The target was a 5-oxoprolinase subunit B family protein from Pseudomonadota, possibly a single domain of it. Its site was a surface of loops bordered by strands and a short helical stretch, and the binder was a 116-residue nanobody. All structures and binding effects described here were predicted by computation, with no experimental measurement.

Target sequence: ICIRDRGKTIEIPVDYGGEYATDLPALCDLSGLSDREVVRIHHEATYRVFALGSAPGFGYLHGLDPRIYMPRKTVPSLKIPKGCVTIGGMQTGVAMLTGPNGWNSIGFATLEMFDPTLPSPAMMAPGDTVRFLPARIEL

Starting nanobody: QVQLQESGGGLVQAGGSLRLSCVASGRIRNILWMVWFRQAPGKERKFVAAIKDGKPYYAESVKGRFTISRDNAKNTVHLQMNSLKPEDTAVYYCHSEGEFGPDDYWGKGTQVTVSS

Predicted structure:
């Protein structure tokens, strides 16, 4: 077993709830969980970057607890802001572009995950581990 | 394309049992997990139970009464429902996704009616 192939650990501070968590009430209804429980389950999990998307810096994250799994919207929201922490089916991720999006927003991350002035512009790479750190919880 | 088919629903008296099945067929790759949702008349769809990597997950309202299990050889997930109550009355849907999403697979649903 080769541990060297695991990649690095990325910690992302998240403001859960608040104005950007527009889909948190619906997730609570679907799951039967309180907003506090949804947030706890989301940030206590350890995620793995499964693949990168076409948006610079976007990673599809696997590891979501099935209790807070939420199918993508059949009618996408017209505008999900860059930075929204989202759930789409069995995956979670941070939106890297403001625009139409069918994922379900539960919080907001301000950390810049693509910076072309750095030696390694994209923060995430496949195989990296991601943890979300609750910086603020506004429920 | 994956197709999901539920079966095993029906009419049963309170305290009774039913066993639901969800069979996956078609262009199957790795089905990572399967989730049961239910929808009572006039109400929103609710999570019931899921199985992922052999580990079961349950809504609090069914824990201890329902058991989810998976038969990988037949691409089938079962939901054993014991000690049924009238509030369990709903259409039960199985749901899954492909390994890479966005493929979103739903069954047509199976009616469970629990009479008092």
């Amino acid at each position: 077993i080769c541990i060297r192939d695991r990649g690095k650990t990325i910690e992302i501070p998240v403001d859960y709830g608040g104005e950007y968590a527009t889909d948190l009430p619906a997730l609570c209804d679907l799951s039967g969980l309180s907003d506090r429980e949804v947030v706890r389950i989301h940030h206590e999990a350890t995620y793995r970057v499964f693949a990168l998307g076409s948006a610079p810096g976007f990673g599809y994250l696997h590891g979501l607890d099935p209790r807070i799994y939420m199918p993508r919207k059949t009618v996408p929201s017209l505008k999900i802001p860059k930075g929204c922490v989202t759930i789409g089916g069995m995956q979670t991720g941070v939106a890297m572009l403001t625009g139409p999006n069918g994922w379900n927003s539960i919080g907001f991350a301000t950390l810049e995950m693509f910076d072309p002035t750095l030696p390694s512009p994209a923060m995430m790479a496949p195989g990296d581990t991601v943890r979300f750190l609750p910086a603020r919880i506004e429920l | 394309q994956v197709q999901l088919q539920e079966s095993g629903g029906g009419l049963v008296q309170a305290g009774g049992s039913l066993r639901l099945s969800c069979v996956a067929s078609g262009r199957i790759r790795n089905i990572l997990w399967m989730v049961w949702f239910r929808q009572a008349p006039g109400k929103e769809r609710k999570f019931v139970a899921a199985i992922k990597d052999g580990k079961p997950y349950y809504a609090e309202s069914v824990k201890g009464r329902f058991t989810i299990s998976r038969d990988n050889a037949k691409n089938t997930v079962h939901l054993q429902m014991n000690s049924l109550k009238p509030e369990d009355t709903a259409v039960y849907y199985c749901h899954s996704e492909g390994e890479f999403g966005p493929d979103d697979y739903w069954g047509k649903g199976t009616q469970v009616t629990v009479s008092s």

Residues are numbered sequentially along each chain, not by an antibody scheme. In the starting model, the nanobody's framework residues F37, K46, F47 and W106 met the target's D29, L30, R67, Y69 and P71. Its CDR1 and CDR2 loops covered target D65, P66, R67, Y69 and M90, while CDR3 reached Y69, R72, G89 and M90. Each candidate was made by mutating the best nanobody so far, the incumbent, and was compared with it.

The first candidate was L32->W, replacing a CDR1 leucine that lay against the target's M90. It was predicted to be tolerated, with no real gain, so the starting design stayed the incumbent. The tryptophan found no stable partner, although binder F37 picked up target P71. The leucine's contact with M90 appeared dispensable.

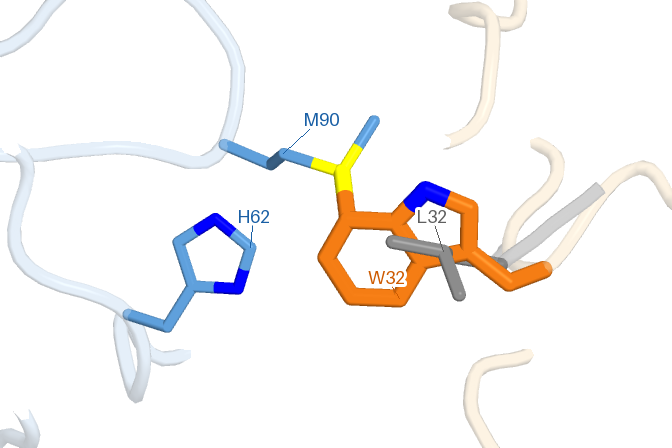
L32->W near target H62 and M90, with the old side chain in gray, the new one in orange and target residues in blue. Dashes in these pictures mark polar contacts in a single prediction; the discussion ignores those that don't recur across predictions.

E97->L + P102->Q changed CDR3. E97 had rested against target Y69 and G89, hydrogen bonding to Y69 and the M90 backbone, while P102 had leaned on target R72. The pair was predicted to be severely damaging and was dropped. No reliable binding pose emerged. Leucine cannot make glutamate's side-chain hydrogen bonds, and losing proline may have loosened the loop, so either could have been responsible.

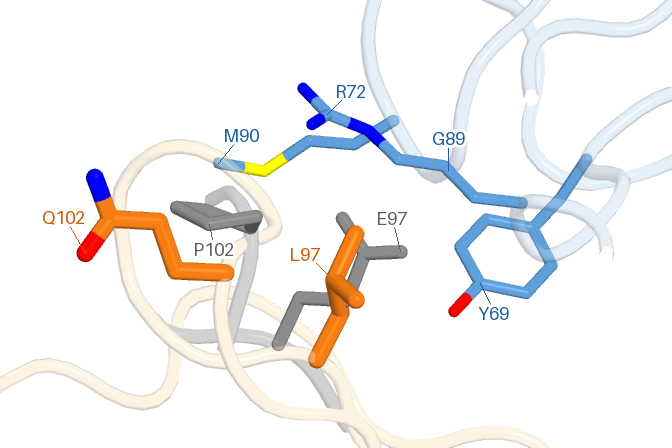
E97->L + P102->Q with target Y69, R72, G89 and M90.

In F100->Q, the mutation fell on a CDR3 phenylalanine with no persistent target contact. The prediction was that it was harmless but no improvement, and it was not kept. Glutamine settled against the target's F50, showing that the loop could reach this strand, though that contact brought no evident benefit.

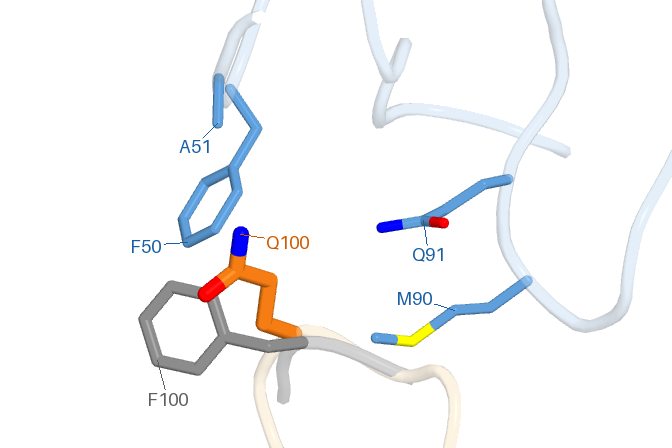
F100->Q with target F50, A51, M90 and Q91.

Y57->G + S96->I removed a CDR2 ring that had covered target D65, P66 and R67, and enlarged a CDR3 serine with no regular partner. Predicted to be very harmful, the candidate was discarded. The model could not place the nanobody with confidence. Lost packing over P66 was a plausible cause, but so was isoleucine disturbing the base of CDR3.

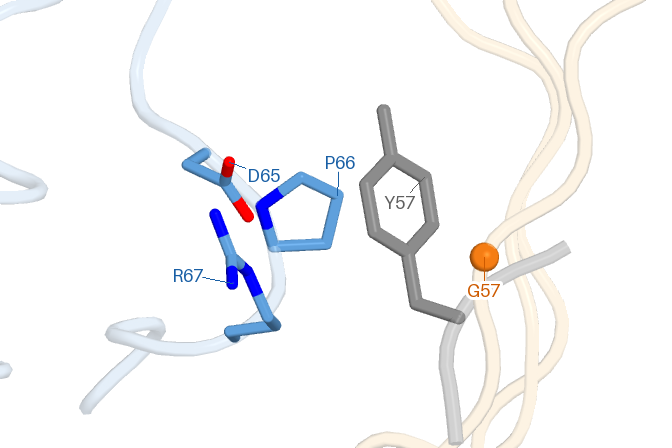
Y57->G, one mutation of the pair, with target D65, P66 and R67.

L32->W + E99->I again replaced the leucine on target M90, this time with a change to a CDR3 glutamate that had no lasting contact. The combination was predicted to be advantageous and became the incumbent. Both W32 and I99 packed against target F50, and I99 made a backbone hydrogen bond to Q91. Binder F100 also reached target A51, and F37 reached P71. A hydrophobic cluster around F50 probably suited that ring better than a nearby charge. Since W32 alone had made little difference, the gain seemed to need I99, either by itself or in cooperation with W32.

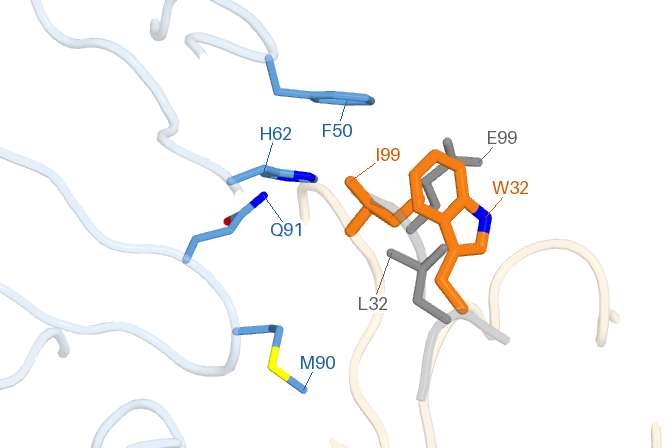
L32->W + E99->I with target F50, H62, M90 and Q91.

K52->V shortened a CDR2 lysine that, in the new incumbent, lay on target P66 and M90 and hydrogen bonded to the L64 backbone. This was predicted to be helpful and was carried forward. Valine gave up the hydrogen bond but kept both packing partners. Elsewhere, binder W33 gained a hydrogen bond to target Y69, and E97 met P71. A compact, uncharged side chain likely fitted between proline and methionine without the cost of partly burying a charge.

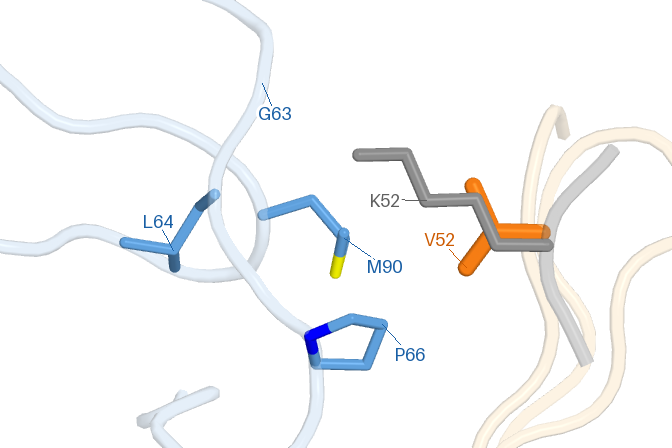
K52->V with target G63, L64, P66 and M90.

W33->G stripped CDR1 of an indole that packed against target Y69 and M90 and hydrogen bonded to Y69. The mutation was predicted to be damaging, and W33 stayed. Glycine held no contact, and binder W32 came away from target F50. Binder E97 exchanged target P71 and the R72 backbone for G89 and the M90 backbone. The tryptophan thus appeared both to supply packing and to position its neighbors.

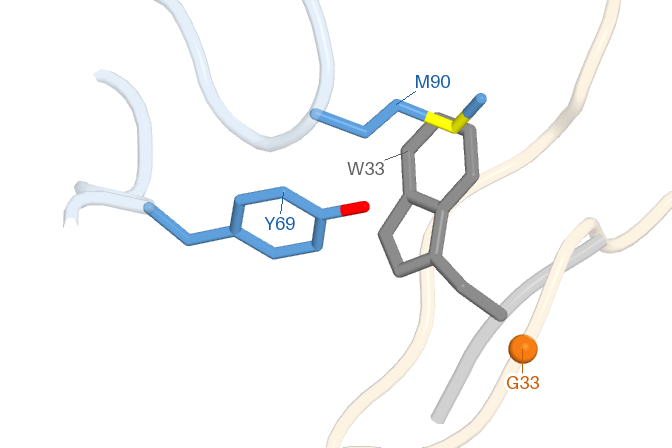
W33->G with target Y69 and M90.

Y57->F took only the hydroxyl from the CDR2 tyrosine, then resting on target P66. It was predicted to be tolerated, leaving the incumbent unchanged. Phenylalanine covered D65 and P66, while binder E97 lost target P71 and I99 lost a backbone hydrogen bond to R72. The ring, which can stack against proline, was apparently enough at this position.

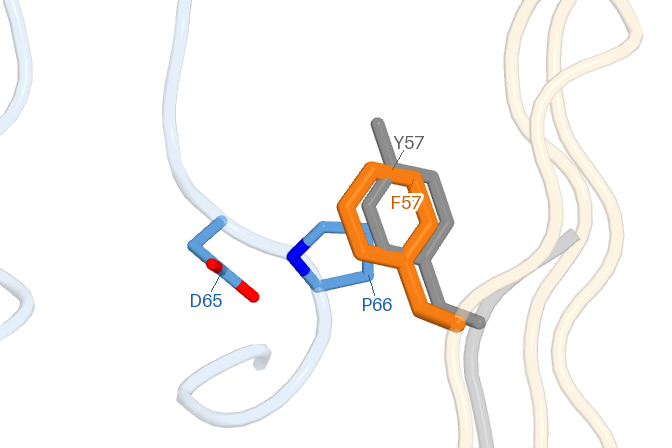
Y57->F with target D65 and P66.

G98->N + D104->T altered CDR3 residues at the margin of contact: G98 grazed target R72, and D104 grazed R72 and T74. Together they were predicted to be advantageous, and both entered the incumbent. N98 formed a backbone hydrogen bond to R72 and T104 packed against it, while binder G101 lost its own backbone bond to R72 and F100 left target A51. The loop may have settled more closely around the arginine, though neither mutation was tested alone.

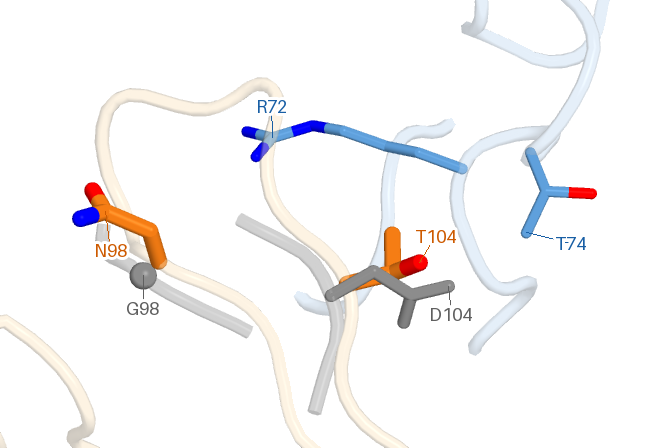
G98->N + D104->T with target R72 and T74.

E97->T + F100->L came next. By then E97 formed a salt bridge with target R72, packed on P71 and R72, and hydrogen bonded to the R72 and G89 backbones. F100 lay against target F50 and Y60. The prediction was strongly harmful, and the incumbent stood. Leucine retained both aromatic partners, but threonine only brushed Y69, and binder N98 and T104 lost their contacts with R72. This pointed to the missing glutamate, without excluding a cost from leucine.

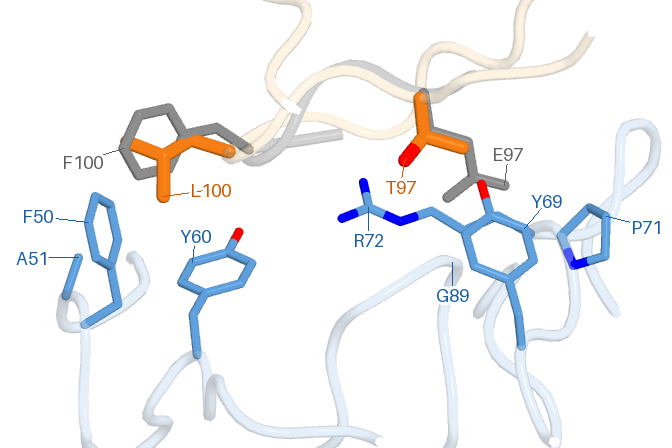
E97->T + F100->L with target F50, A51, Y60, Y69, P71, R72 and G89.

H95->Y + I99->Y put larger rings into CDR3. H95 had hydrogen bonded to target Y69 and packed on Y69 and P71, while I99 had its contact with F50 and backbone bond to Q91. This candidate was predicted to be highly damaging and was set aside. Y95 kept only P71, and Y99 only F50. Binder W32, F37 and A50 also lost target F50, Y69 and P66, respectively. Such widespread losses suggested that the added bulk had shifted the whole binding face.

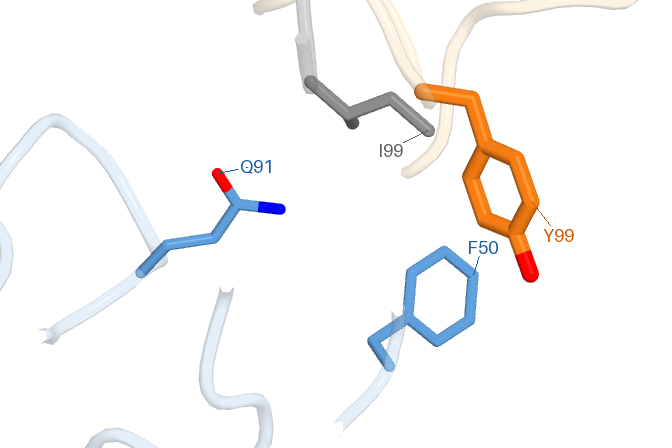
I99->Y, one mutation of the pair, with target F50 and Q91.

W32->P + I99->Y replaced the CDR1 tryptophan lying on target F50 and H62, along with the isoleucine beside F50 and Q91. It was predicted to be harmful and was not adopted. Proline made no sustained contact. Y99, however, packed on F50 and H62 and made backbone hydrogen bonds to R72 and Q91, while binder F100 regained target A51 and G101 regained R72. These additions may have failed to offset the missing indole or a proline-constrained CDR1. Tyrosine could evidently fit at 99 in this setting, which cast some suspicion on Y95 in the preceding candidate.

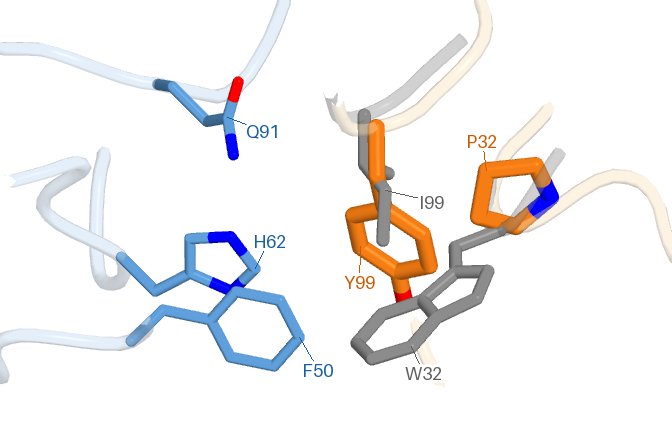
W32->P + I99->Y with target F50, H62 and Q91.

V35->N + F100->G changed a CDR1 valine in contact with target Y69 and the CDR3 phenylalanine on F50 and Y60. The result was predicted to be severely harmful, so neither was kept. No dependable pose was obtained. Both mutations took hydrophobic surface away from aromatic partners, a likely cost that could not be divided between them.

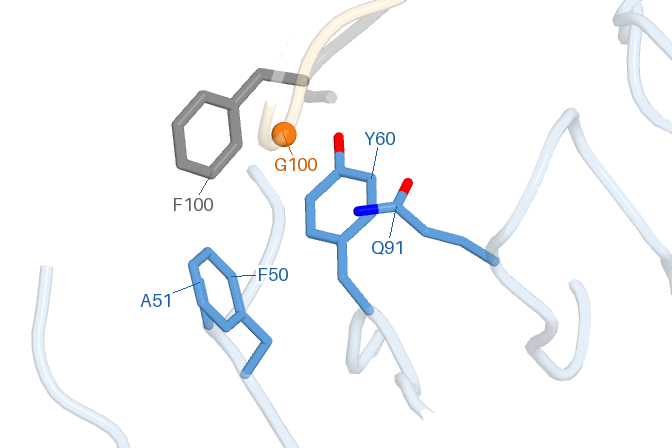
F100->G, one mutation of the pair, with target F50, A51, Y60 and Q91.

V35->T + F100->Y made subtler changes to the same residues, again those facing target Y69 and the F50 and Y60 rings. This pair was predicted to be very damaging and was rejected. T35 scarcely reached Y69, and Y100 held F50 but not Y60. Binder T104 lost target R72, while G101 gained a backbone bond to it. One or both positions may have been unable to accommodate a hydroxyl. Glutamine had been tolerated at 100 earlier, but before that position had steady contacts to lose.

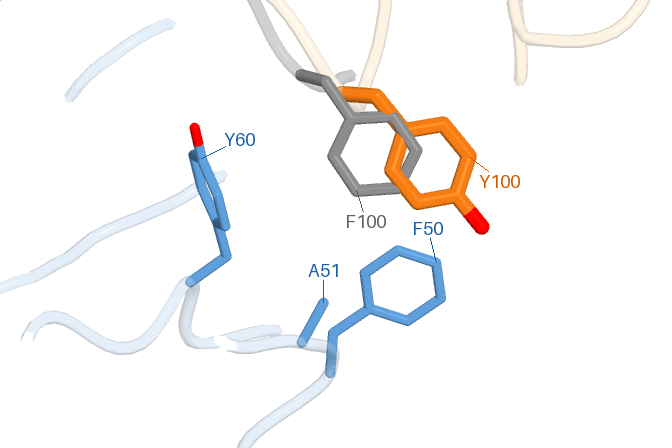
F100->Y, one mutation of the pair, with target F50, A51 and Y60.

Y58->N + S96->D involved a CDR2 tyrosine only lightly in touch with target R67 and a CDR3 serine just within reach of Y69. It was predicted to be strongly damaging, and the incumbent remained. N58 had no stable contact and D96 stayed marginal, while binder F100 gained target A51 and G101 a backbone bond to R72. The contacts did not explain so large a decline, which may have arisen within the nanobody's own fold.

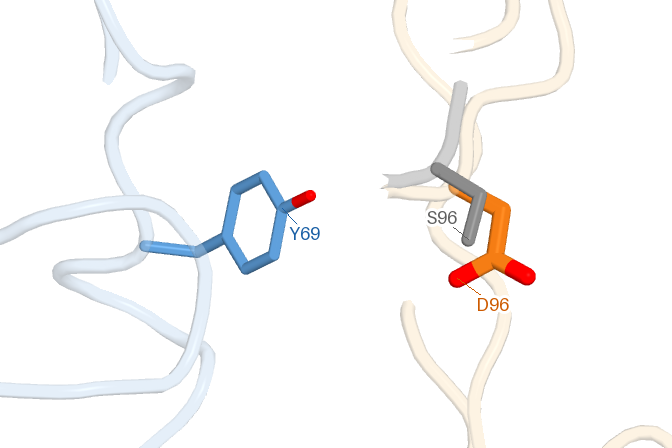
S96->D, one mutation of the pair, with target Y69.

I99->S + P102->Y exchanged the isoleucine at target F50 and Q91 and a CDR3 proline that no longer had a steady partner. The predicted effect was highly harmful, and the pair went no further. S99 still met F50 and made backbone hydrogen bonds to H62 and Q91, and Y102 hydrogen bonded to Y60. Binder F100 added target A51 and a backbone bond to R72. However, binder W32 lost target F50, and E97 lost P71 and its bond to the R72 backbone. The loop seemed to have rearranged, gaining polar bonds at the expense of more useful contacts.

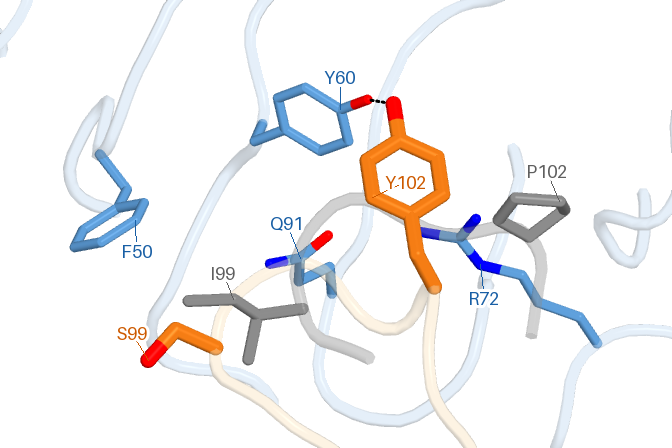
I99->S + P102->Y with target F50, Y60, R72 and Q91.

A50->G + Y58->W changed CDR2, where the alanine sat against target P66 and the tyrosine skimmed R67. Predicted to be severely damaging, it was not retained. The model gave no trustworthy pose. Glycine could have left a gap and loosened the strand, or tryptophan could have crowded its surroundings.

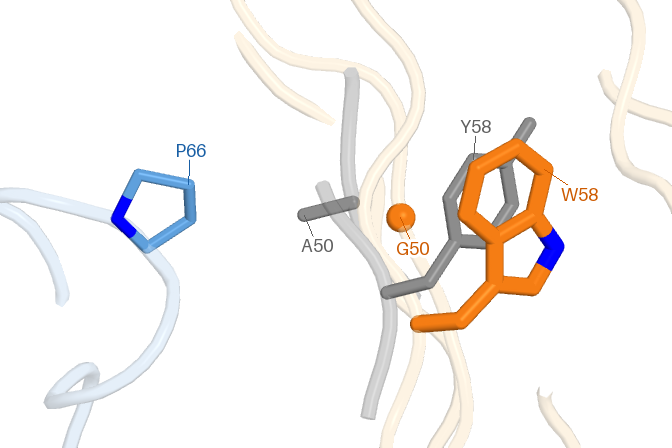
A50->G + Y58->W with target P66.

V52->W + T104->Q enlarged the CDR2 valine between target P66 and M90 and the CDR3 threonine on R72. The candidate was predicted to be very harmful, and the incumbent held. W52 kept M90 but traded P66 for H62, which binder W32 then lost. Q104 hydrogen bonded to the R72 backbone and packed on T74. The new indole may have been too large for the space beside P66, although glutamine's share was unresolved.

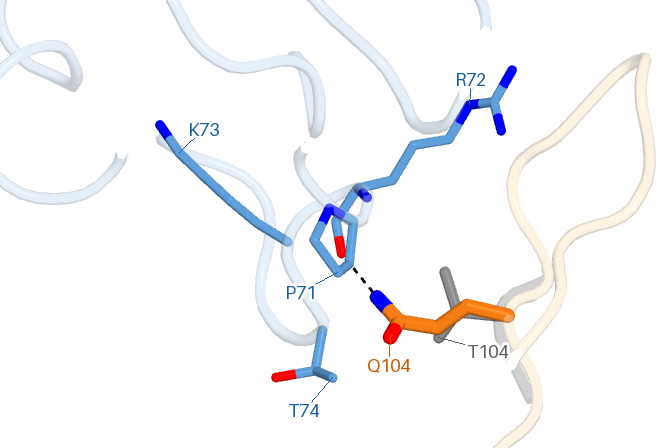
T104->Q, one mutation of the pair, with target P71, R72, K73 and T74.

The best design overall carried L32->W + K52->V + G98->N + D104->T + E99->I. It was predicted to be a large improvement on the start, and its interface was modelled with confidence.

Final nanobody: QVQLQESGGGLVQAGGSLRLSCVASGRIRNIWWMVWFRQAPGKERKFVAAIVDGKPYYAESVKGRFTISRDNAKNTVHLQMNSLKPEDTAVYYCHSENIFGPDTYWGKGTQVTVSS

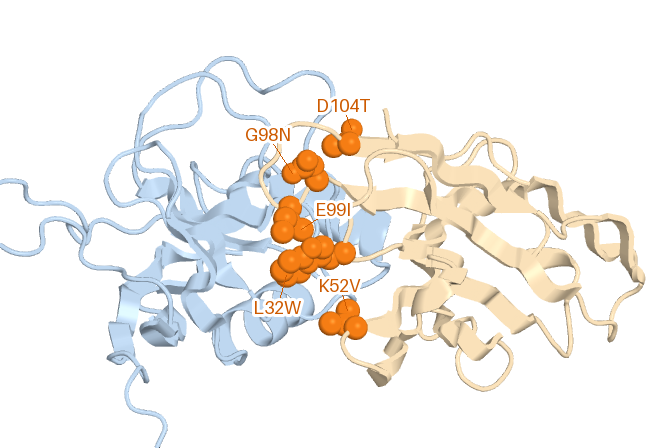
The whole final complex, with the target in pale blue, the binder in pale orange and side chains that differ from the start as orange spheres.

The predictions favored hydrophobic cover for the target's F50, Y60 and H62, supplied by binder W32, I99 and F100. Around target P66 and M90, they favored a large aromatic at binder 33, a compact nonpolar residue at 52, and a ring at 57, either tyrosine or phenylalanine, with A50 alongside. Target Y69 and P71 were held by binder V35, F37, H95 and W106, with H95 providing a hydrogen bond. At target R72, the favored arrangement was an acidic binder E97 supported by N98 and T104. Framework K46 and F47 completed the interface through hydrogen bonds to the backbone of target D29 and L30.

The predictions argued most directly against removing the binder's W33 side chain or returning to lysine at 52. Evidence from paired mutations, and therefore less certain, also weighed against losing the acid at 97 or the ring at 57, adding bulk at 52 or 95, and making 35 polar. The same caution applied to Y58, S96 and P102, which had little target contact in the final design but were changed only in candidates that fared much worse. Extra hydrogen bonds were a poor guide to predicted binding when they came at the expense of established packing.